# A nanobody against a DUF4325 domain-containing protein

The target was a DUF4325 domain-containing protein from the Patescibacteria group, possibly just one domain of it. The binding site consisted mostly of loops, bordered by strands and a little helix.

Target sequence: MIIELKKFGAILISRPAGREAFNAIRPELKRGEAVQVDFRGVLAVTPSWVDEFLLLLIDYVGDNVELWPTDNTSALATFRVLAEAKQEPVASLARRYLESEKFTPLDTKLSNGVNVRFVNNEANREEIKKERKT

Starting nanobody: QVQLVESGGGLVQAGGSLRLSCAASGSFSETIISGWYRQAPGKQRELVAAIYYSGSTKYADSVKGRFTISRDNAKNTVYLQMNSLKPGDTAVYYCNLGAVASNRLTSYWGQGTQVTVSS

Backbone model:
Amino acid sequence: MIIELKKFGAILISRPAGREAFNAIRPELKRGEAVQVDFRGVLAVTPSWVDEFLLLLIDYVGDNVELWPTDNTSALATFRVLAEAKQEPVASLARRYLESEKFTPLDTKLSNGVNVRFVNNEANREEIKKERKT
Amino acid sequence: QVQLVESGGGLVQAGGSLRLSCAASGSFSETIISGWYRQAPGKQRELVAAIYYSGSTKYADSVKGRFTISRDNAKNTVYLQMNSLKPGDTAVYYCNLGAVASNRLTSYWGQGTQVTVSS
């Protein structure tokens, strides 16, 4: 499922608004489904909004949540803030996004697209272990 | 299914230039991001340059001012103009396409093209 954040508005701020956005989309979600988040067309986002929305999303669908590649400067600044926070699982997701812009995870399968941009928390830990062992 | 074909690699002397091309074919709708990665022997694959759906670009620090990424949407082709090549640019260069297929963003890779810069 693709979640287009621009459908919640052009300016996405505050933790209560992040919760309201999740509650609005929740009836369309299924537990365990793969979800992708699209930042196109959003003018501004804040760490509190994104943290609340992603926390609730991951809690509901599981850790198969991916962030689309983005050149949105507000989103990138938000990811840097979240990556330094200690609020899991969102901090790990943000760190993996920012790290993926510098490196591509090694392909582990024959299929296209697997583990290209965003790695869930478990896969990221495994990737780090593989890197240290080589 | 999507296929990416890279071309334009080869052997070149330091200070020379090459232009890489990546032609995309197959069933996809939107291009969200296109890019070039490279992998030198014994090293991890690294981002060289990317171009987003908006047309904005991103470069590795090691290639800024020497390499230029561009695209031709009519040909579904992305280019990497490589100028002032150095021996440290020697690698296999891979095209990467992030495109919407089957209602999700999926990443596709080319087979790679060798670039060798002799001193």
């Amino acid at each position: 499922m693709i979640i287009e954040l621009k459908k919640f508005g052009a300016i996405l701020i505050s933790r209560p608004a992040g919760r309201e956005a999740f509650n609005a989309i929740r009836p369309e979600l299924k537990r365990g489904e793969a979800v992708q988040v699209d930042f196109r067309g959003v003018l501004a986002v804040t760490p509190s909004w994104v943290d609340e929305f992603l926390l609730l999303l991951i809690d509901y669908v599981g850790d198969n949540v991916e962030l689309w590649p983005t050149d949105n400067t507000s989103a990138l600044a938000t990811f840097r803030v979240l990556a330094e926070a200690k609020q899991e699982p969102v901090a790990s997701l943000a760190r993996r996004y920012l790290e993926s812009e510098k490196f591509t995870p090694l392909d582990t399968k024959l299929s296209n697209g697997v583990n290209v941009r965003f790695v869930n928390n478990e896969a990221n830990r495994e990737e780090i272990k593989k890197e240290r062992k080589t | 299914q999507v296929q990416l074909v890279e071309s334009g690699g080869g052997l070149v002397q330091a200070g020379g230039s090459l232009r890489l091309s990546c032609a995309a074919s197959g069933s996809f709708s939107e291009t969200i991001i296109s890019g070039w990665y490279r992998q030198a022997p014994g090293k991890q694959r690294e981002l060289v340059a990317a171009i987003y759906y908006s047309g904005s670009t991103k470069y590795a620090d090691s290639v800024k001012g020497r390499f230029t990424i561009s695209r031709d949407n009519a040909k579904n082709t992305v280019y990497l103009q490589m100028n002032s090549l150095k021996p440290g640019d020697t690698a296999v260069y891979y095209c990467n396409l992030g495109a919407v297929a089957s209602n999700r963003l999926t990443s596709y890779w080319g087979q790679g093209t060798q670039v060798t810069v002799s001193s």

Residues are numbered sequentially along each chain, not by an antibody scheme. All structures and outcomes here came from computational prediction, not from an assay. Each candidate carried a pair of binder mutations and was compared with the best design so far.

## The CDRs along the target's W68–D71 loop

The first candidate combined Y52K and L105M. The binder's Y52, in CDR2, had rested on target P69, T70 and D71. Its L105, in CDR3, had packed against target W68 and P69 and made a backbone hydrogen bond to target Q36. What the pair did, basically, was sharply reduce predicted binding. No reliable pose emerged. A flexible, charged lysine may have been a poor substitute for a flat ring.

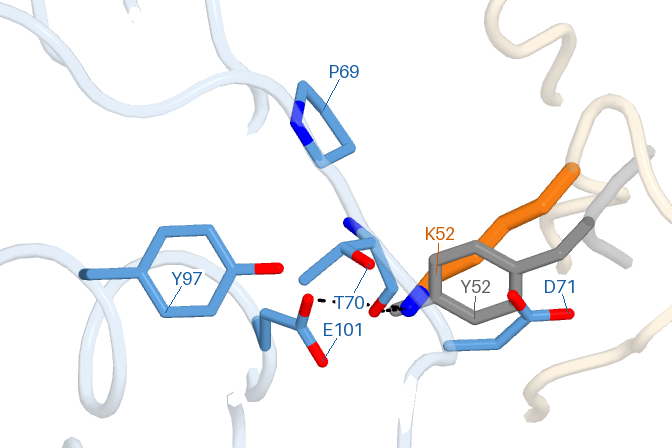
Y52K near target P69, T70 and D71, with the old side chain gray, the new one orange and target residues blue. The close-ups each come from a single predicted structure, whose polar contacts are dashed; the discussion ignores those that don't recur across predictions.

Next came E30D and S54D. The binder's E30, in CDR1, had formed a salt bridge with target R40, while its S54, in CDR2, hydrogen-bonded to target D71. This was probably a far worse binder, and it could not be placed with confidence. The shorter acid might have fallen short of R40, or the new negative charge might have repelled D71.

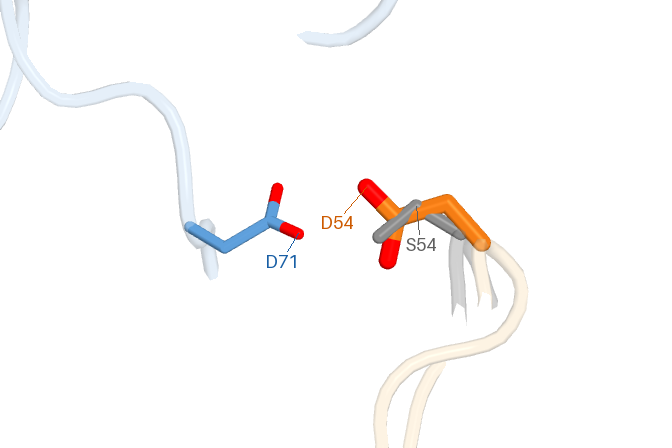
S54D beside target D71, with the variant laid onto the earlier pose.

Y52I and L105E replaced the ring on target P69–D71 and the leucine on target W68 and P69. Basically, they pushed predicted binding far downward, leaving the pose uncertain. Isoleucine lacks a flat face, and glutamate is costly to bury against nonpolar residues, so either could have been responsible.

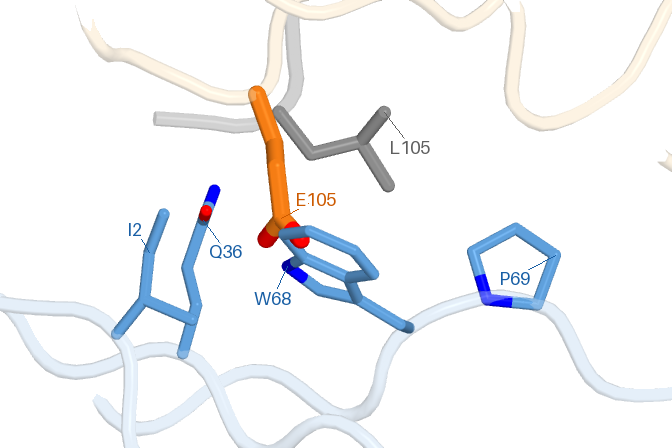
L105E near target Q36, W68 and P69, with the variant laid onto the earlier pose.

Y52F removed the hydroxyl from that same ring, while Y53L replaced the neighboring tyrosine, which had packed against target R40. With these mutations, the binder was predicted to hold the target much less firmly. No dependable pose was found. Aromatic rings pair well with arginine, which leucine may have failed to match, but the two effects could not be separated.

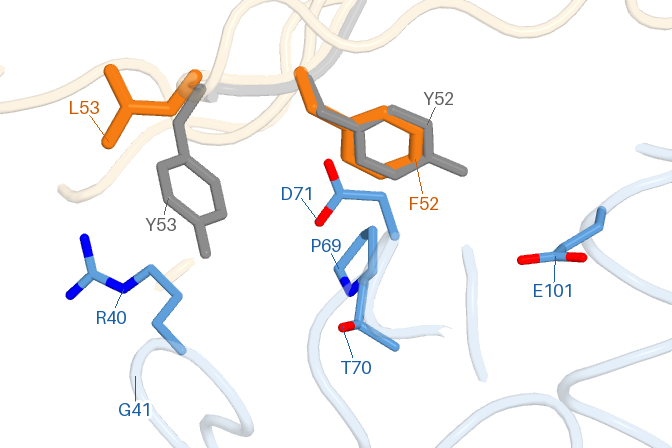
Y52F and Y53L near target R40 and P69–D71, with the variant laid onto the earlier pose.

L105W enlarged the side chain against target W68 and P69, and T106A trimmed a CDR3 residue with no stable contact. What they did was reduce predicted binding. The pose shifted, although W105 kept the leucine's contacts and A106 gained none. The contacts did not explain the loss; tryptophan may simply have been too bulky.

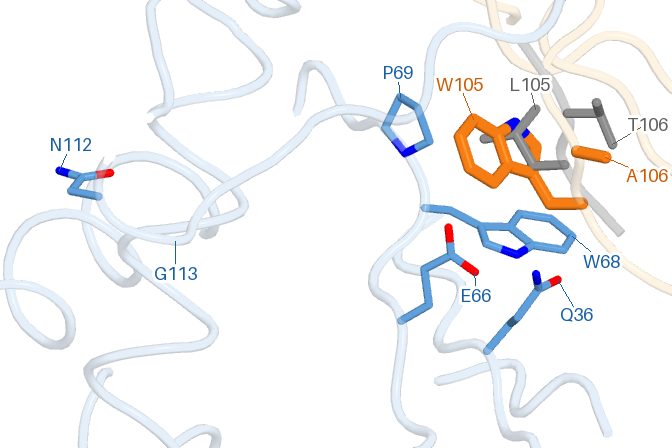
L105W and T106A, with target Q36, E66, W68 and P69.

## Facing the target's R40, D71 and Q36

Y53E and S54L altered the binder's ring against target R40 and its hydroxyl bonded to target D71. The result was probably a much weaker binder, with no convincing pose. Glutamate offered a charge complementary to arginine but perhaps too little packing surface, and leucine's side chain could not hydrogen-bond to D71.

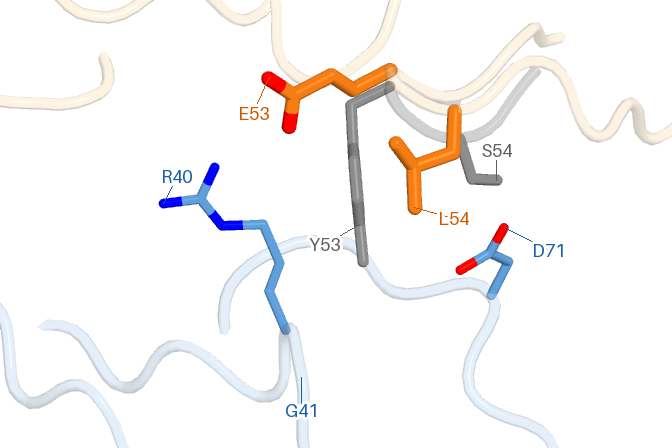
Y53E and S54L near target R40 and D71, with the variant laid onto the earlier pose.

S54I changed the serine bonded to target D71, and R104I changed a CDR3 arginine that only grazed target I2 and Q36. Together they drove predicted binding steeply downward, and the complex could not be modelled reliably. Like aspartate and leucine, isoleucine had no hydroxyl to offer D71, a plausible cause, though R104I may have contributed.

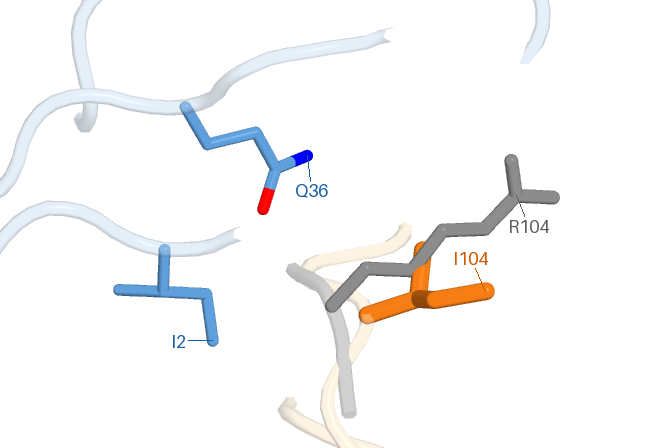
R104I near target I2 and Q36, with the variant laid onto the earlier pose.

S54T added a methyl group to the serine facing target D71, while V100P replaced a CDR3 valine packed against target W68. With this pair, the binder was expected to hold the target far less firmly. Yet in the shifted pose, T54 kept the hydrogen bond, both T54 and the binder's S56 packed against D71, and P100 still met W68. These contacts gave no reason for the drop, but proline might have constrained CDR3 unfavorably.

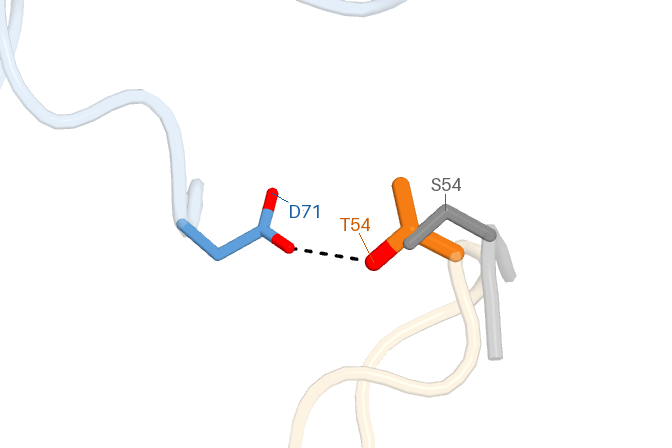
S54T beside target D71.

S54T, at the hydrogen bond to target D71, was then paired with T106Q, at a position without a lasting contact. What this combination did was boost predicted binding, and it became the best design so far. The pose moved, and T54 both bonded to and packed against D71, while Q106 had no consistent partner. Threonine plausibly added surface while keeping the hydroxyl, though neither mutation was tested alone. The contrast also made proline the likelier cause of the previous loss.

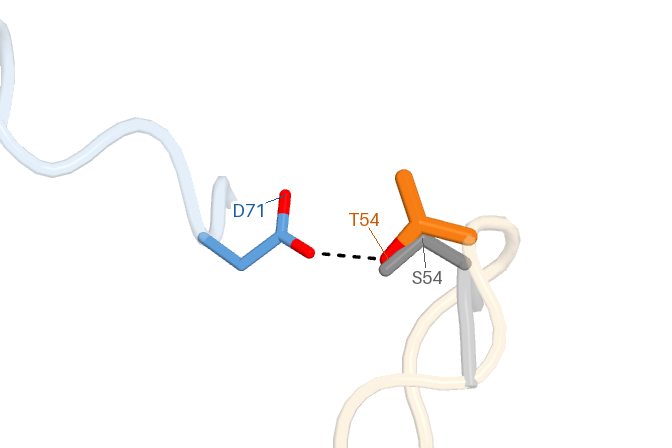
S54T and the target's D71.

On this new background, Y53I replaced the ring against target R40, and S56R replaced a CDR2 serine that bonded to and packed against target D71. This was probably a far poorer binder, and its placement was unresolved. Another nonaromatic residue may have suited R40 badly, or arginine, despite its complementary charge, may have been too long beside D71.

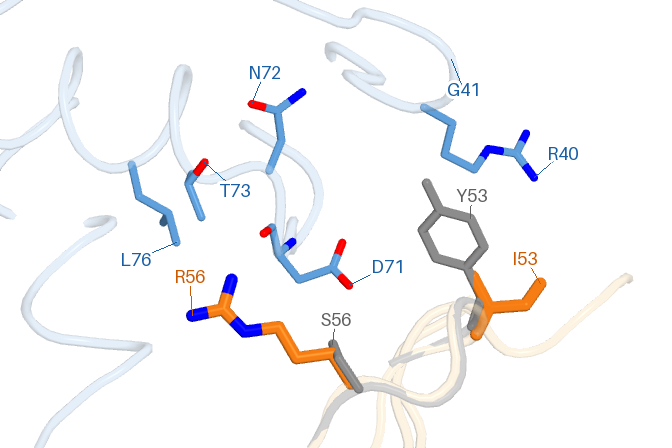
Y53I and S56R near target R40 and D71–T73, with the variant laid onto the earlier pose.

## CDR3 and its CDR2 neighbors

Y52F, at the ring on target P69–D71, was next combined with G98R, at a CDR3 glycine that had no steady contact. Basically, these mutations pushed predicted binding upward, and the new best design so far carried them along with S54T and T106Q. In the adjusted pose, F52 retained the tyrosine's contacts and R98 packed against target P69. Arginine's long side chain may have filled empty space, though the credit could not be divided. The tyrosine hydroxyl appeared dispensable, pointing to Y53L as the earlier problem.

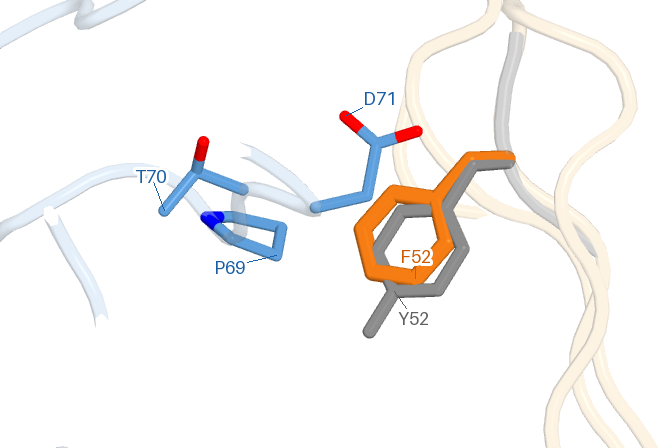
Y52F against target P69, T70 and D71, with the old binder laid onto the new pose.

S56G removed the side chain bonded to target D71, and R104E reversed the charge of a residue that by then packed against target Q36. With both, the binder was predicted to grip the target much less firmly. The pose shifted: G56 hardly reached D71, and E104 only brushed target I2 and Q36. A new contact between binder W109 and target T108 apparently could not make up for the lost bond and packing.

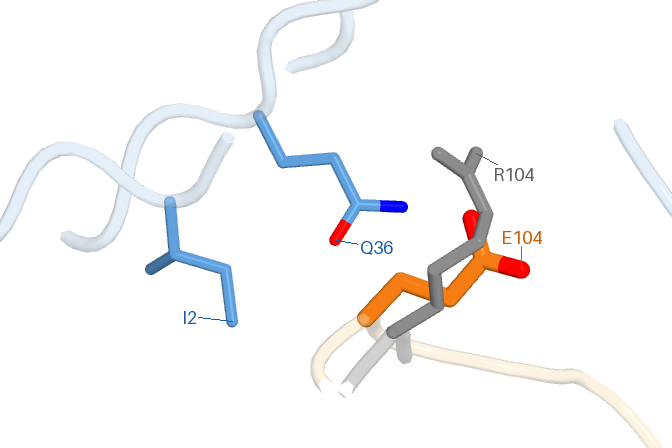
R104E near target I2 and Q36, with the old binder laid onto the new pose.

L105M changed the leucine on target W68 and P69, and S107D changed a CDR3 serine lightly touching target V119. What they did was lower predicted binding. M105 preserved the leucine's contacts, D107 had no steady partner, and the shifted pose added a backbone hydrogen bond between binder R45 and target T104. The contacts left the decline largely unexplained, though flexible methionine may have fitted less snugly.

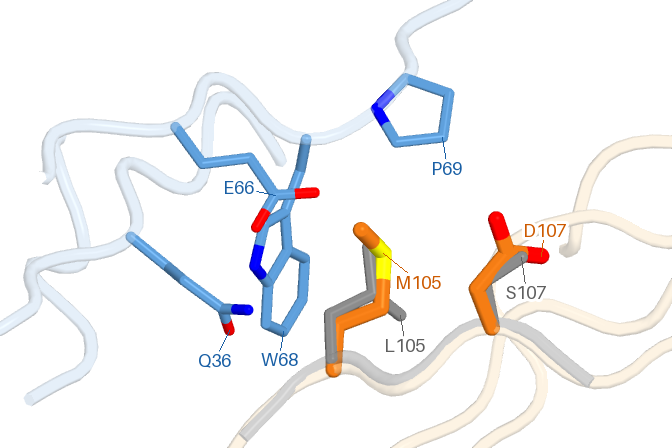
L105M and S107D, with target Q36, E66, W68 and P69.

S56G, at the serine bonded to target D71, was also tried with Q106T, at a glutamine that now hydrogen-bonded to target N121. This was probably a worse binder. G56 scarcely met D71, T106 lost the bond to N121, and as the pose moved, binder E46 lost its packing against target F103. Both shorter residues seemed unable to reach their partners. The milder decline suggested that R104E had added to the earlier S56G loss.

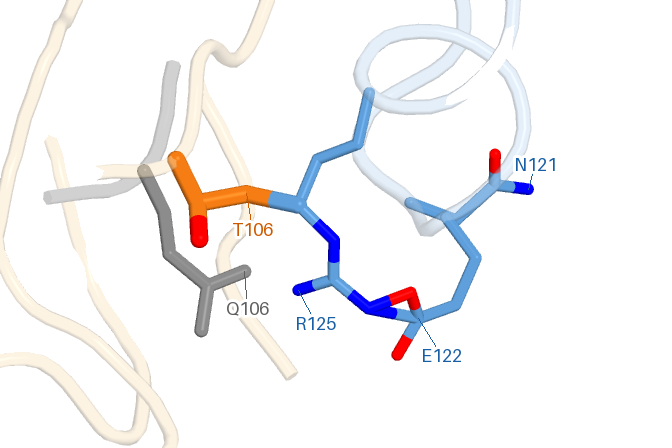
Q106T near target N121, E122 and R125.

F52L replaced the ring on target P69–D71, and L105D replaced the leucine on target W68 and P69. Basically, the pair sent predicted binding far downward, with no trustworthy pose. As with Y52I and L105E, removing the ring or placing an acid against a nonpolar patch could explain it.

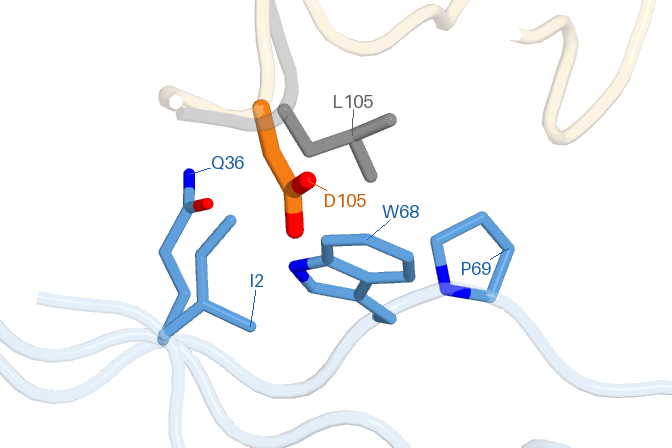
L105D near target Q36, W68 and P69, with the variant laid onto the earlier pose.

## The whole interface

The best design overall carried Y52F, S54T, G98R and T106Q. It had a confidently modelled interface and was predicted to bind far better than the starting nanobody.

Final sequence: QVQLVESGGGLVQAGGSLRLSCAASGSFSETIISGWYRQAPGKQRELVAAIFYTGSTKYADSVKGRFTISRDNAKNTVYLQMNSLKPGDTAVYYCNLRAVASNRLQSYWGQGTQVTVSS

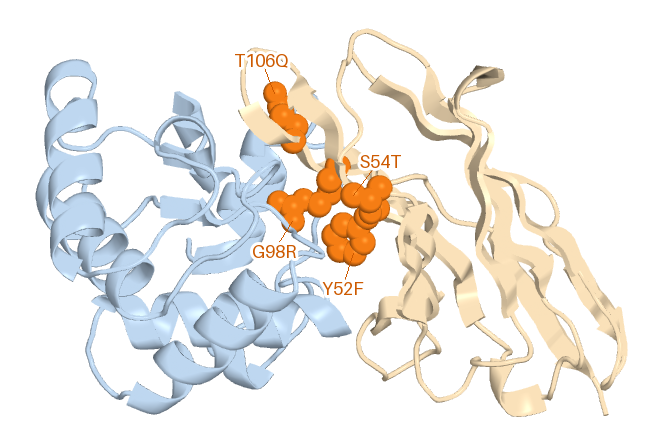
The final complex, with the target pale blue, the binder pale orange and side chains that differ from the start as orange spheres.

The predictions favored a binder that covered the target's W68–D71 loop. That meant an aromatic ring at binder position 52, leucine at 105, valine rather than proline at 100, and small hydroxyl side chains at 54 and 56 facing target D71. The binder's I32, I33 and R98 added packing around this loop.

At the edges, the favored design placed Y53 and E30 against target R40, R104 against target Q36, Q106 by target N121, and K58 in a salt bridge with target E101. Its framework also took part: Y37, Q44, E46 and L47 met target K102–T104, and W109 rested on target T104, F118 and V119.

Because mutations came in pairs, individual preferences remained inferences. The predictions argued against nonaromatic residues at binder positions 52 and 53, losing the hydroxyls at 54 or 56, and acids at 104 or 105. They favored keeping those rings and hydrogen bonds while adding contact around them.